Q: The target is a toxin from Coriobacteriia: MNRVFVHPRVAERHPDLSEADVLEARAGCERWAPRLASNDGVAVGFDARRRFVEMVATRSPDGDWLIYHAMTPPSKKVLAEVRLRGR

The starting nanobody, numbered sequentially, is: AVQLQASGGGFVQPGGSLRLSCAASGFTDRYYIMGWFRQAPGKEREFVSSIFSNLGSTNYADSVKGRFTISRDNSKNTVYLQMNSLRAEDTATYYCAKTGGFPGGPRYAYWGQGTQVTVSS

Predicted complex (target, then binder):
Amino acid sequence: MNRVFVHPRVAERHPDLSEADVLEARAGCERWAPRLASNDGVAVGFDARRRFVEMVATRSPDGDWLIYHAMTPPSKKVLAEVRLRGR
Amino acid sequence: AVQLQASGGGFVQPGGSLRLSCAASGFTDRYYIMGWFRQAPGKEREFVSSIFSNLGSTNYADSVKGRFTISRDNSKNTVYLQMNSLRAEDTATYYCAKTGGFPGGPRYAYWGQGTQVTVSS
């Protein structure tokens, strides 16, 4: 079973985004895209407080995902990336 | 396997009320969104309402705000849609759906079979 975790540094760097906020945004993900030549993916979604959140995650060999970056609002770069390559 | 079973539809006069239920099973996700959508014959499926699993935050389409209330029973993995002040234009098949989340396919990845709501004199 694949699980999704949030790295503690996310809340440390962005105290207004708790682990729950990020996992809510992940659960309601609007768009996401894999990053080529890596195990990473990038996503955007709304949390339960209607904030638009960008997330970057890496997939471990066992299939679990670690979200190691999140911020609100999304950067223009990430929005363009998920728009062009996203699902 | 994720299973969603919508029920509670029926025939009702304008101004009446109905309560839809969506029983959900086959997953262990703590964080997800449950949504209600509807589709009338010849029309595209449209969003009605949604609720977050954790904090219970809700969203509503403008056309149903103030008349419909979504709620959730965590102990039974069941979502309800209380529909009041029903109008003829609310006539549709109502579907419940669950998000799959990142990573994955479409935002709402799992769909129930639907329950018919008919509002007529």
């Amino acid at each position: 079973m694949n699980r999704v975790f949030v790295h503690p540094r996310v809340a440390e760097r962005h105290p207004d985004l708790s682990e729950a906020d990020v996992l809510e945004a992940r659960a309601g993900c609007e768009r996401w895209a894999p990053r080529l030549a890596s195990n990473d993916g990038v996503a955007v979604g709304f949390d339960a407080r209607r904030r638009f959140v960008e997330m970057v995650a890496t997939r471990s060999p066992d299939g679990d995902w670690l979200i190691y970056h999140a911020m609100t609002p999304p950067s223009k770069k990430v929005l363009a990336e998920v728009r062009l390559r996203g699902r | 396997a994720v299973q969603l079973q919508a029920s509670g539809g029926g025939f009702v006069q304008p101004g009446g009320s109905l309560r839809l239920s969506c029983a959900a099973s086959g997953f262990t996700d703590r964080y997800y969104i449950m949504g209600w959508f509807r589709q009338a014959p010849g029309k595209e499926r449209e969003f009605v309402s949604s609720i977050f699993s954790n904090l219970g935050s809700t969203n509503y389409a403008d056309s149903v705000k103030g008349r419909f209330t979504i709620s959730r029973d965590n102990s039974k993995n069941t979502v309800y849609l209380q529909m009041n002040s029903l109008r003829a234009e609310d006539t549709a098949t109502y579907y419940c759906a669950k998000t799959g989340g990142f990573p994955g396919g479409p935002r709402y990845a799992y769909w129930g079979q639907g329950t018919q709501v008919t509002v007529s004199s």

A: All structures and binding outcomes here are computed predictions, not measurements.

Q: Binder Gly101 in CDR3 grazes target Arg26, Ala27 and Cys29. What does p.Gly101Ala do to engagement?

A: It is predicted to be far weaker, with no reliable pose. The loop may need glycine's tiny size or backbone freedom here.

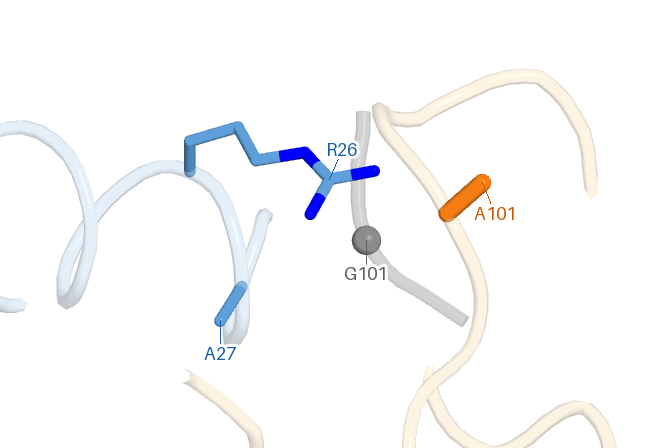
p.Gly101Ala overlaid on the parent's pose, with the old side chain gray, the new orange, and target Arg26 and Ala27 blue. Each close-up shows one of several predicted models, with close polar atoms joined by dashes; the text counts only contacts that most of the models share.

Q: Binder Leu55 in CDR2 rests against target Ala48. Should I worry about p.Leu55His?

A: Yes, predicted binding worsens sharply, and placement becomes uncertain. A polar ring probably suits alanine's methyl group less well than leucine does.

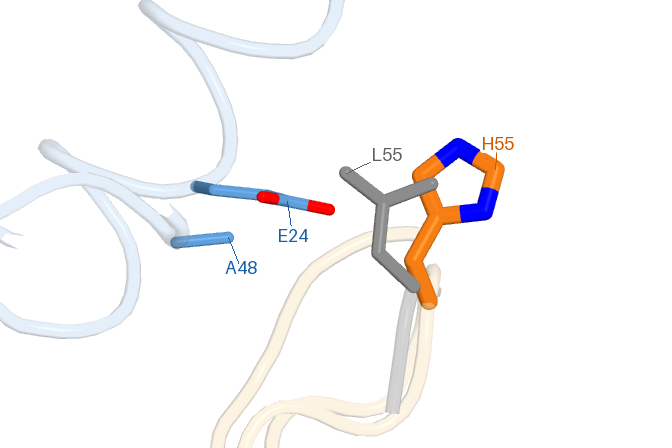
p.Leu55His beside target Glu24 and Ala48.

Q: Binder Ser57 in CDR2 touches target Ala48 and hydrogen-bonds to its backbone. Does p.Ser57Asp improve attachment?

A: No, modelled attachment is much poorer, without a dependable pose. Charged aspartate cannot donate a hydrogen bond as serine does, which may explain it.

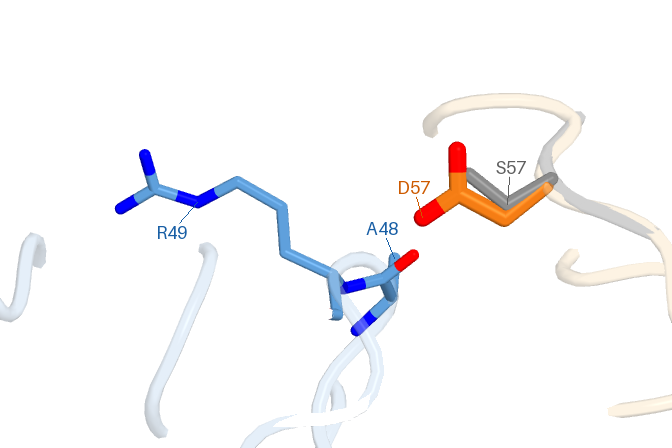
p.Ser57Asp overlaid near target Ala48 and Arg49.

Q: Binder Ile33 in CDR1 contacts target Gly28, Leu55 meets target Ala48, and Gly101 skims target Arg26, Ala27 and Cys29. Do p.Ile33Tyr, p.Leu55Thr and p.Gly101Ala make a better or worse binder?

A: A far worse one in prediction, with no clear placement. The alanine swap is damaging alone, so the others cannot be judged.

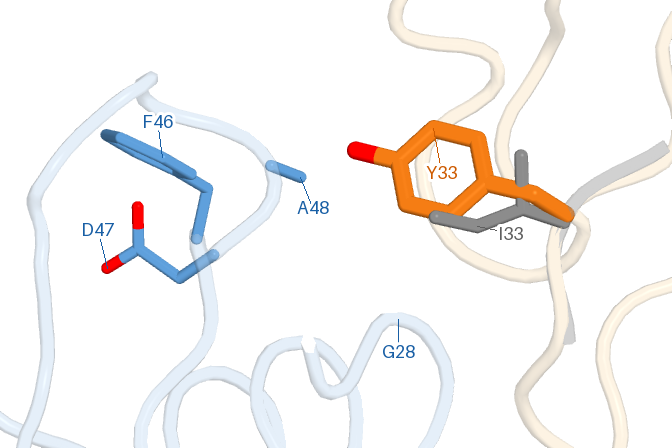
p.Ile33Tyr overlaid near target Gly28, Phe46 and Ala48.

Q: Binder Thr58 in CDR2 hydrogen-bonds through its backbone to target Arg50. What follows from p.Thr58Glu?

A: Predicted engagement is about the same. The bond persists, presumably because it needs no particular side chain. The starting design remains the parent.

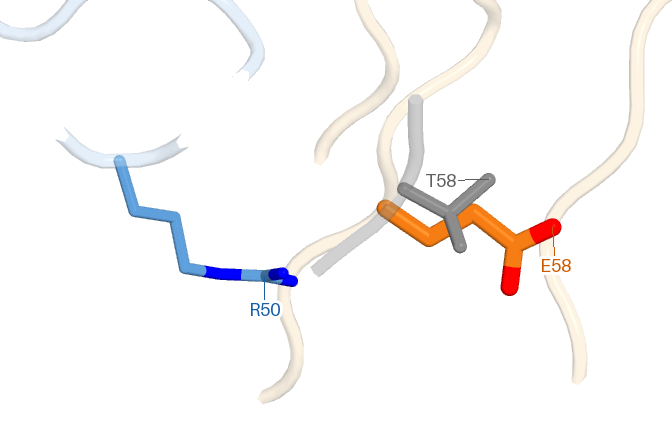
p.Thr58Glu beside target Arg50.

Q: The backbone of binder Gly104 in CDR3 hydrogen-bonds to target Trp32. Could p.Gly104Ser wreck binding?

A: No, it is expected to enhance it. Serine keeps that bond, and binder Pro103 gains a backbone hydrogen bond to the same tryptophan. Being less flexible than glycine, serine may steady the loop. This candidate becomes the parent.

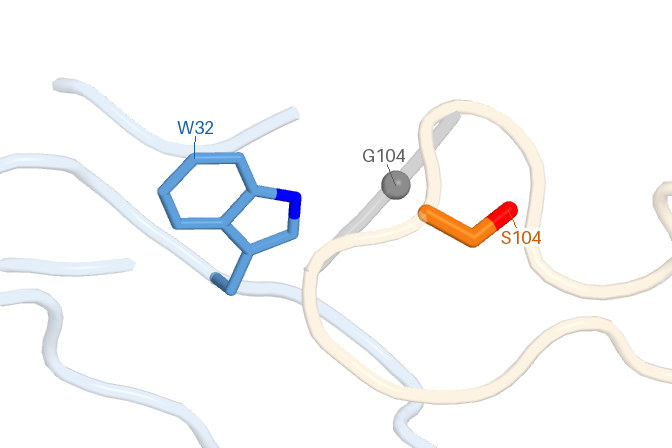
p.Gly104Ser beside target Trp32.

Q: Binder Tyr31 in CDR1 lies against the target's helical Ala20, Leu23 and Glu24. Is attachment better after p.Tyr31Trp?

A: No, it is predicted to be far worse, and no convincing pose emerges. The larger ring may not fit against this helix.

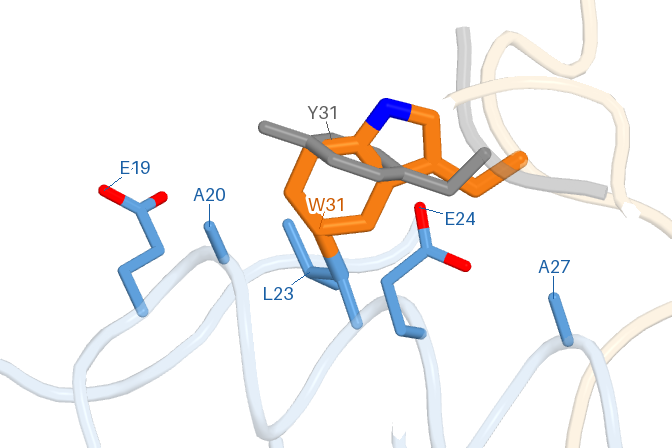
p.Tyr31Trp beside target Ala20, Leu23 and Glu24.

Q: Binder Phe52 in CDR2 contacts target Glu24, Asp47 and Ala48. In CDR3, Gly101 brushes target Arg26 and Ala27, while Arg107 bonds to target Gly28 and Glu30. Better or worse with p.Phe52Tyr, p.Gly101Ala and p.Arg107Tyr?

A: Much worse in prediction, with the pose unresolved. Tyrosine cannot replace arginine's salt bridge, though the alanine swap alone might explain the drop.

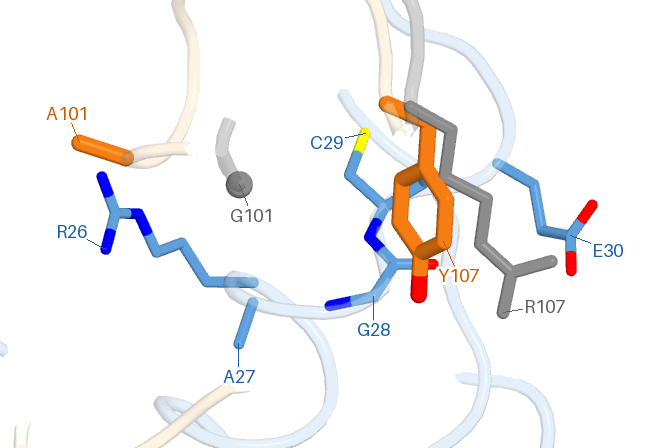
p.Arg107Tyr and p.Gly101Ala overlaid near target Arg26, Ala27 and Glu30.

Q: Binder Tyr32 and Gly101 graze target Ala27, the glycine also Arg26. Binder Phe102 in CDR3 nestles among target Arg26, Cys29, Trp32, Gly41, Ala43, Ala57 and Trp65. What do p.Tyr32Met, p.Gly101Trp and p.Phe102Thr do?

A: Computed engagement is far weaker, with no trustworthy placement. Threonine may underfill that largely hydrophobic pocket and tryptophan may crowd the loop, but the effects cannot be separated.

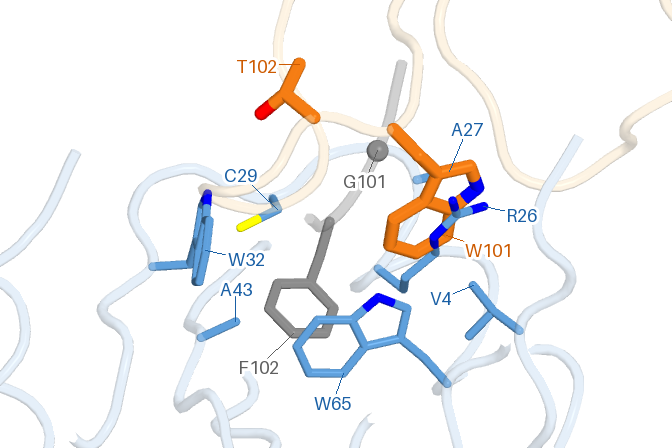
p.Phe102Thr and p.Gly101Trp overlaid near target Arg26, Trp32 and Trp65.

Q: Binder Tyr31 leans on the target helix, Leu55 touches target Ala48, and Asn59 hydrogen-bonds to target Arg50. Should p.Tyr31Ile, p.Leu55Asn and p.Asn59Lys worry me?

A: Yes, predicted binding falls steeply, leaving the pose uncertain. Lost packing or a positive lysine near target Arg50 could each contribute.

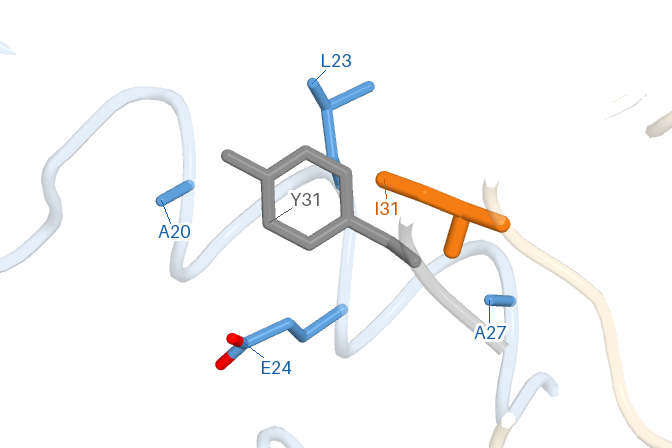
p.Tyr31Ile beside target Ala20, Leu23 and Glu24.

Q: Binder Tyr32 skims target Ala27, Phe102 fills the pocket, and Ser104 bonds to target Trp32. Does a candidate with p.Tyr32Phe, p.Phe102Tyr and p.Ser104Thr attach better?

A: No, it is modelled to attach far less well, with no settled pose. Burying tyrosine's hydroxyl could be costly, although no swap is isolated.

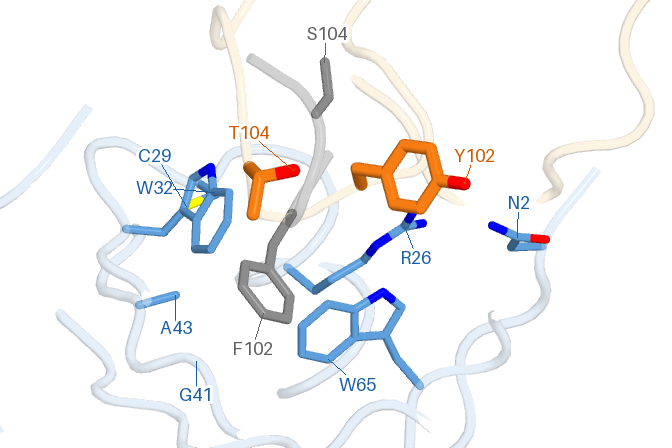
p.Phe102Tyr and p.Ser104Thr overlaid near target Trp32, Ala43 and Trp65.

Q: Binder Phe52 contacts target Glu24, Asp47 and Ala48, Asn54 hydrogen-bonds to that glutamate, and Gly105 in CDR3 has no steady partner. Do p.Phe52Trp, p.Asn54Ser and p.Gly105Gln make a better or worse binder?

A: A better one in prediction, and the new parent. Trp52 keeps the same partners, Ser54 both bonds to and touches target Glu24, and Gln105 contacts target Trp32 and Arg87, hydrogen-bonding to the latter's backbone. Binder Ser104 loses its bond, while Ser57 and Arg107 lose packing against target Ala48 and Gly28, respectively. The added contacts may outweigh these losses, but credit belongs to the trio.

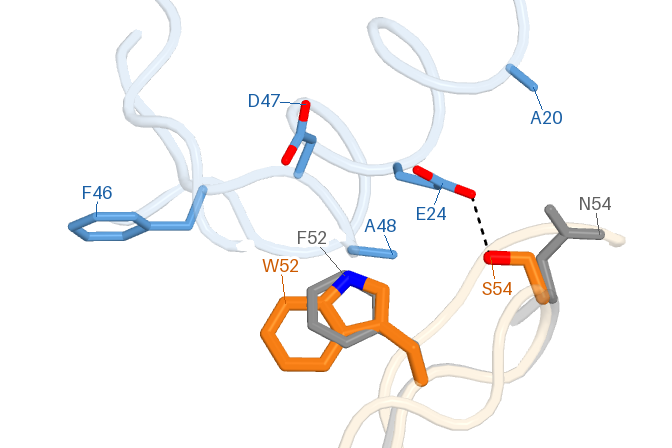
p.Phe52Trp and p.Asn54Ser beside target Glu24, Asp47 and Ala48.

Q: Binder Pro103 in CDR3 sits against target Trp32 and Trp65, its backbone bonded to the former. What is the consequence of p.Pro103Met?

A: Much weaker predicted engagement, without a credible pose. Proline's rigid ring probably shapes the loop while fitting against the tryptophans, which flexible methionine would do poorly.

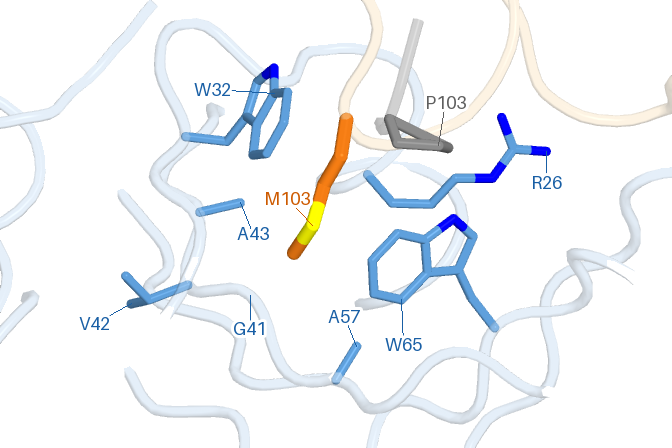
p.Pro103Met beside target Trp32 and Trp65.

Q: Binder Ser54 bonds to target Glu24, while Leu55 and Ser57 engage target Ala48. Might p.Ser54Thr, p.Leu55Val and p.Ser57Asp ruin binding?

A: Yes, it is predicted to worsen greatly, with placement unclear. The aspartate swap is the likely suspect, being harmful alone in the starting design, but the others may contribute.

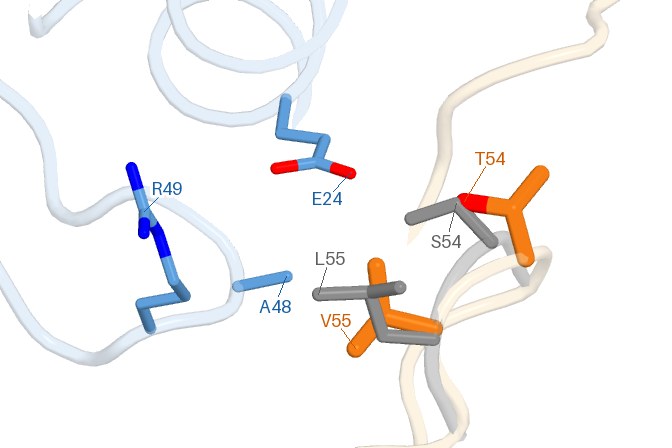
p.Leu55Val and p.Ser54Thr overlaid near target Glu24 and Ala48.

Q: Binder Leu55 still rests on target Ala48. Does p.Leu55Ser improve attachment?

A: No, computed attachment is far poorer. Serine hardly reaches the alanine. Together with the histidine result, this suggests a need for leucine's nonpolar bulk.

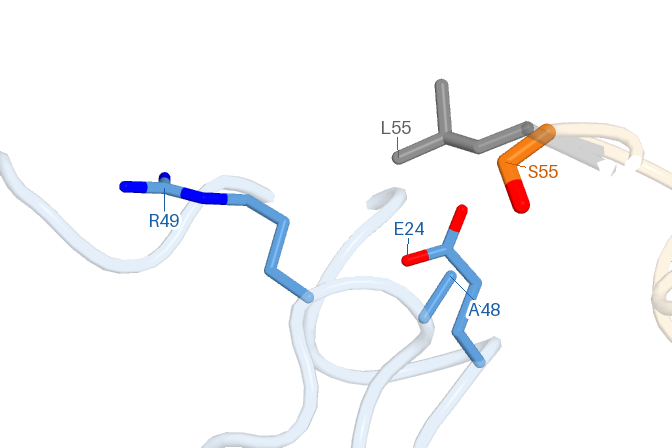
p.Leu55Ser beside target Glu24, Ala48 and Arg49.

Q: In CDR3, Thr99 hydrogen-bonds to target Ala27's backbone, Gly100 grazes target Arg26, and Phe102 occupies the pocket. Better or worse with p.Thr99Tyr, p.Gly100Gln and p.Phe102Asp?

A: Far worse in prediction, with no reliable pose. A charge in the hydrophobic pocket is plausibly costly, though the two bulkier neighbours could also interfere.

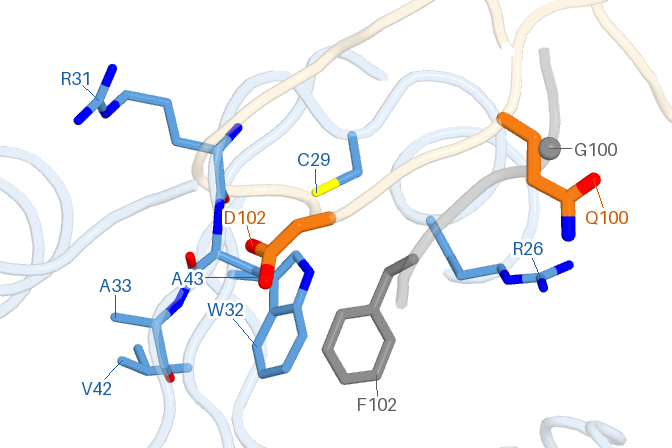
p.Phe102Asp and p.Gly100Gln overlaid near target Arg26, Cys29 and Trp32.

Q: Binder Ser57 hydrogen-bonds to target Ala48's backbone. What should I expect from p.Ser57Thr?

A: Stronger predicted engagement. Threonine preserves the bond and adds packing against target Arg50, probably because it offers a methyl group alongside the hydroxyl. This candidate becomes the parent.

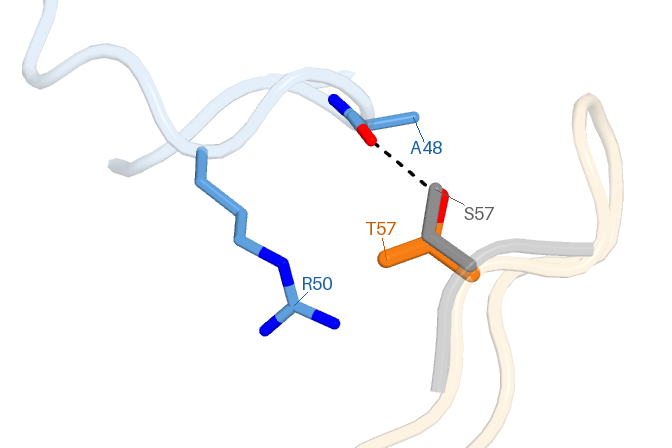
p.Ser57Thr beside target Ala48 and Arg50.

Q: Binder Arg107 hydrogen-bonds to target Gly28's backbone, touches target Cys29 and forms a salt bridge with target Glu30. Is p.Arg107Asn cause for concern?

A: Yes, predicted binding drops sharply. Asparagine only brushes target Cys29 and Glu30, and binder Gln105 loses its packing against target Arg87. The short, neutral side chain apparently lacks the necessary reach and charge.

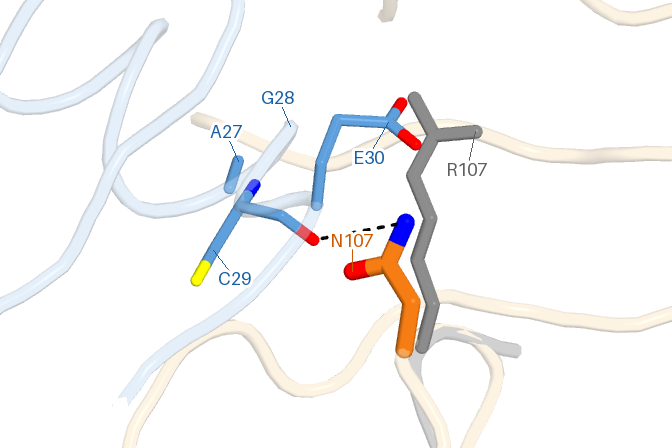
p.Arg107Asn beside target Gly28, Cys29 and Glu30.

Q: Which candidate is best overall?

A: The one carrying p.Phe52Trp, p.Asn54Ser, p.Ser57Thr, p.Gly104Ser and p.Gly105Gln. It has a confidently modelled interface and is predicted to bind far better than the start: AVQLQASGGGFVQPGGSLRLSCAASGFTDRYYIMGWFRQAPGKEREFVSSIWSSLGTTNYADSVKGRFTISRDNSKNTVYLQMNSLRAEDTATYYCAKTGGFPSQPRYAYWGQGTQVTVSS

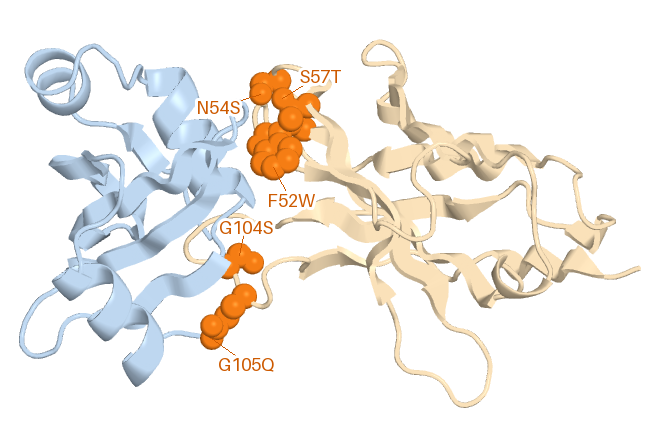
The final complex, with the target pale blue, the binder pale orange and changed side chains as orange spheres.

Q: What does this target want from a binder?

A: In CDR3, the predictions favor hydrophobic Phe102 and rigid Pro103 against target Trp32 and Trp65, tiny Gly101 beside them, and long, positive Arg107 at target Glu30. Serine is preferred to glycine at binder position 104.

In CDR1, they favor Tyr31 against the target helix. In CDR2, they favor nonpolar Leu55 and hydroxyl-bearing Thr57 around target Ala48, while position 58 bonds through its backbone and tolerates glutamate. Binder Trp52, Ser54 and Gln105 are favored as a set.

The predictions argue against enlarging binder Gly101 or Tyr31, making position 55 polar, putting aspartate at 57, or giving up the ring at 103 or the arginine at 107. Replacing Phe102 also looks unfavorable, though that evidence comes only from combined swaps.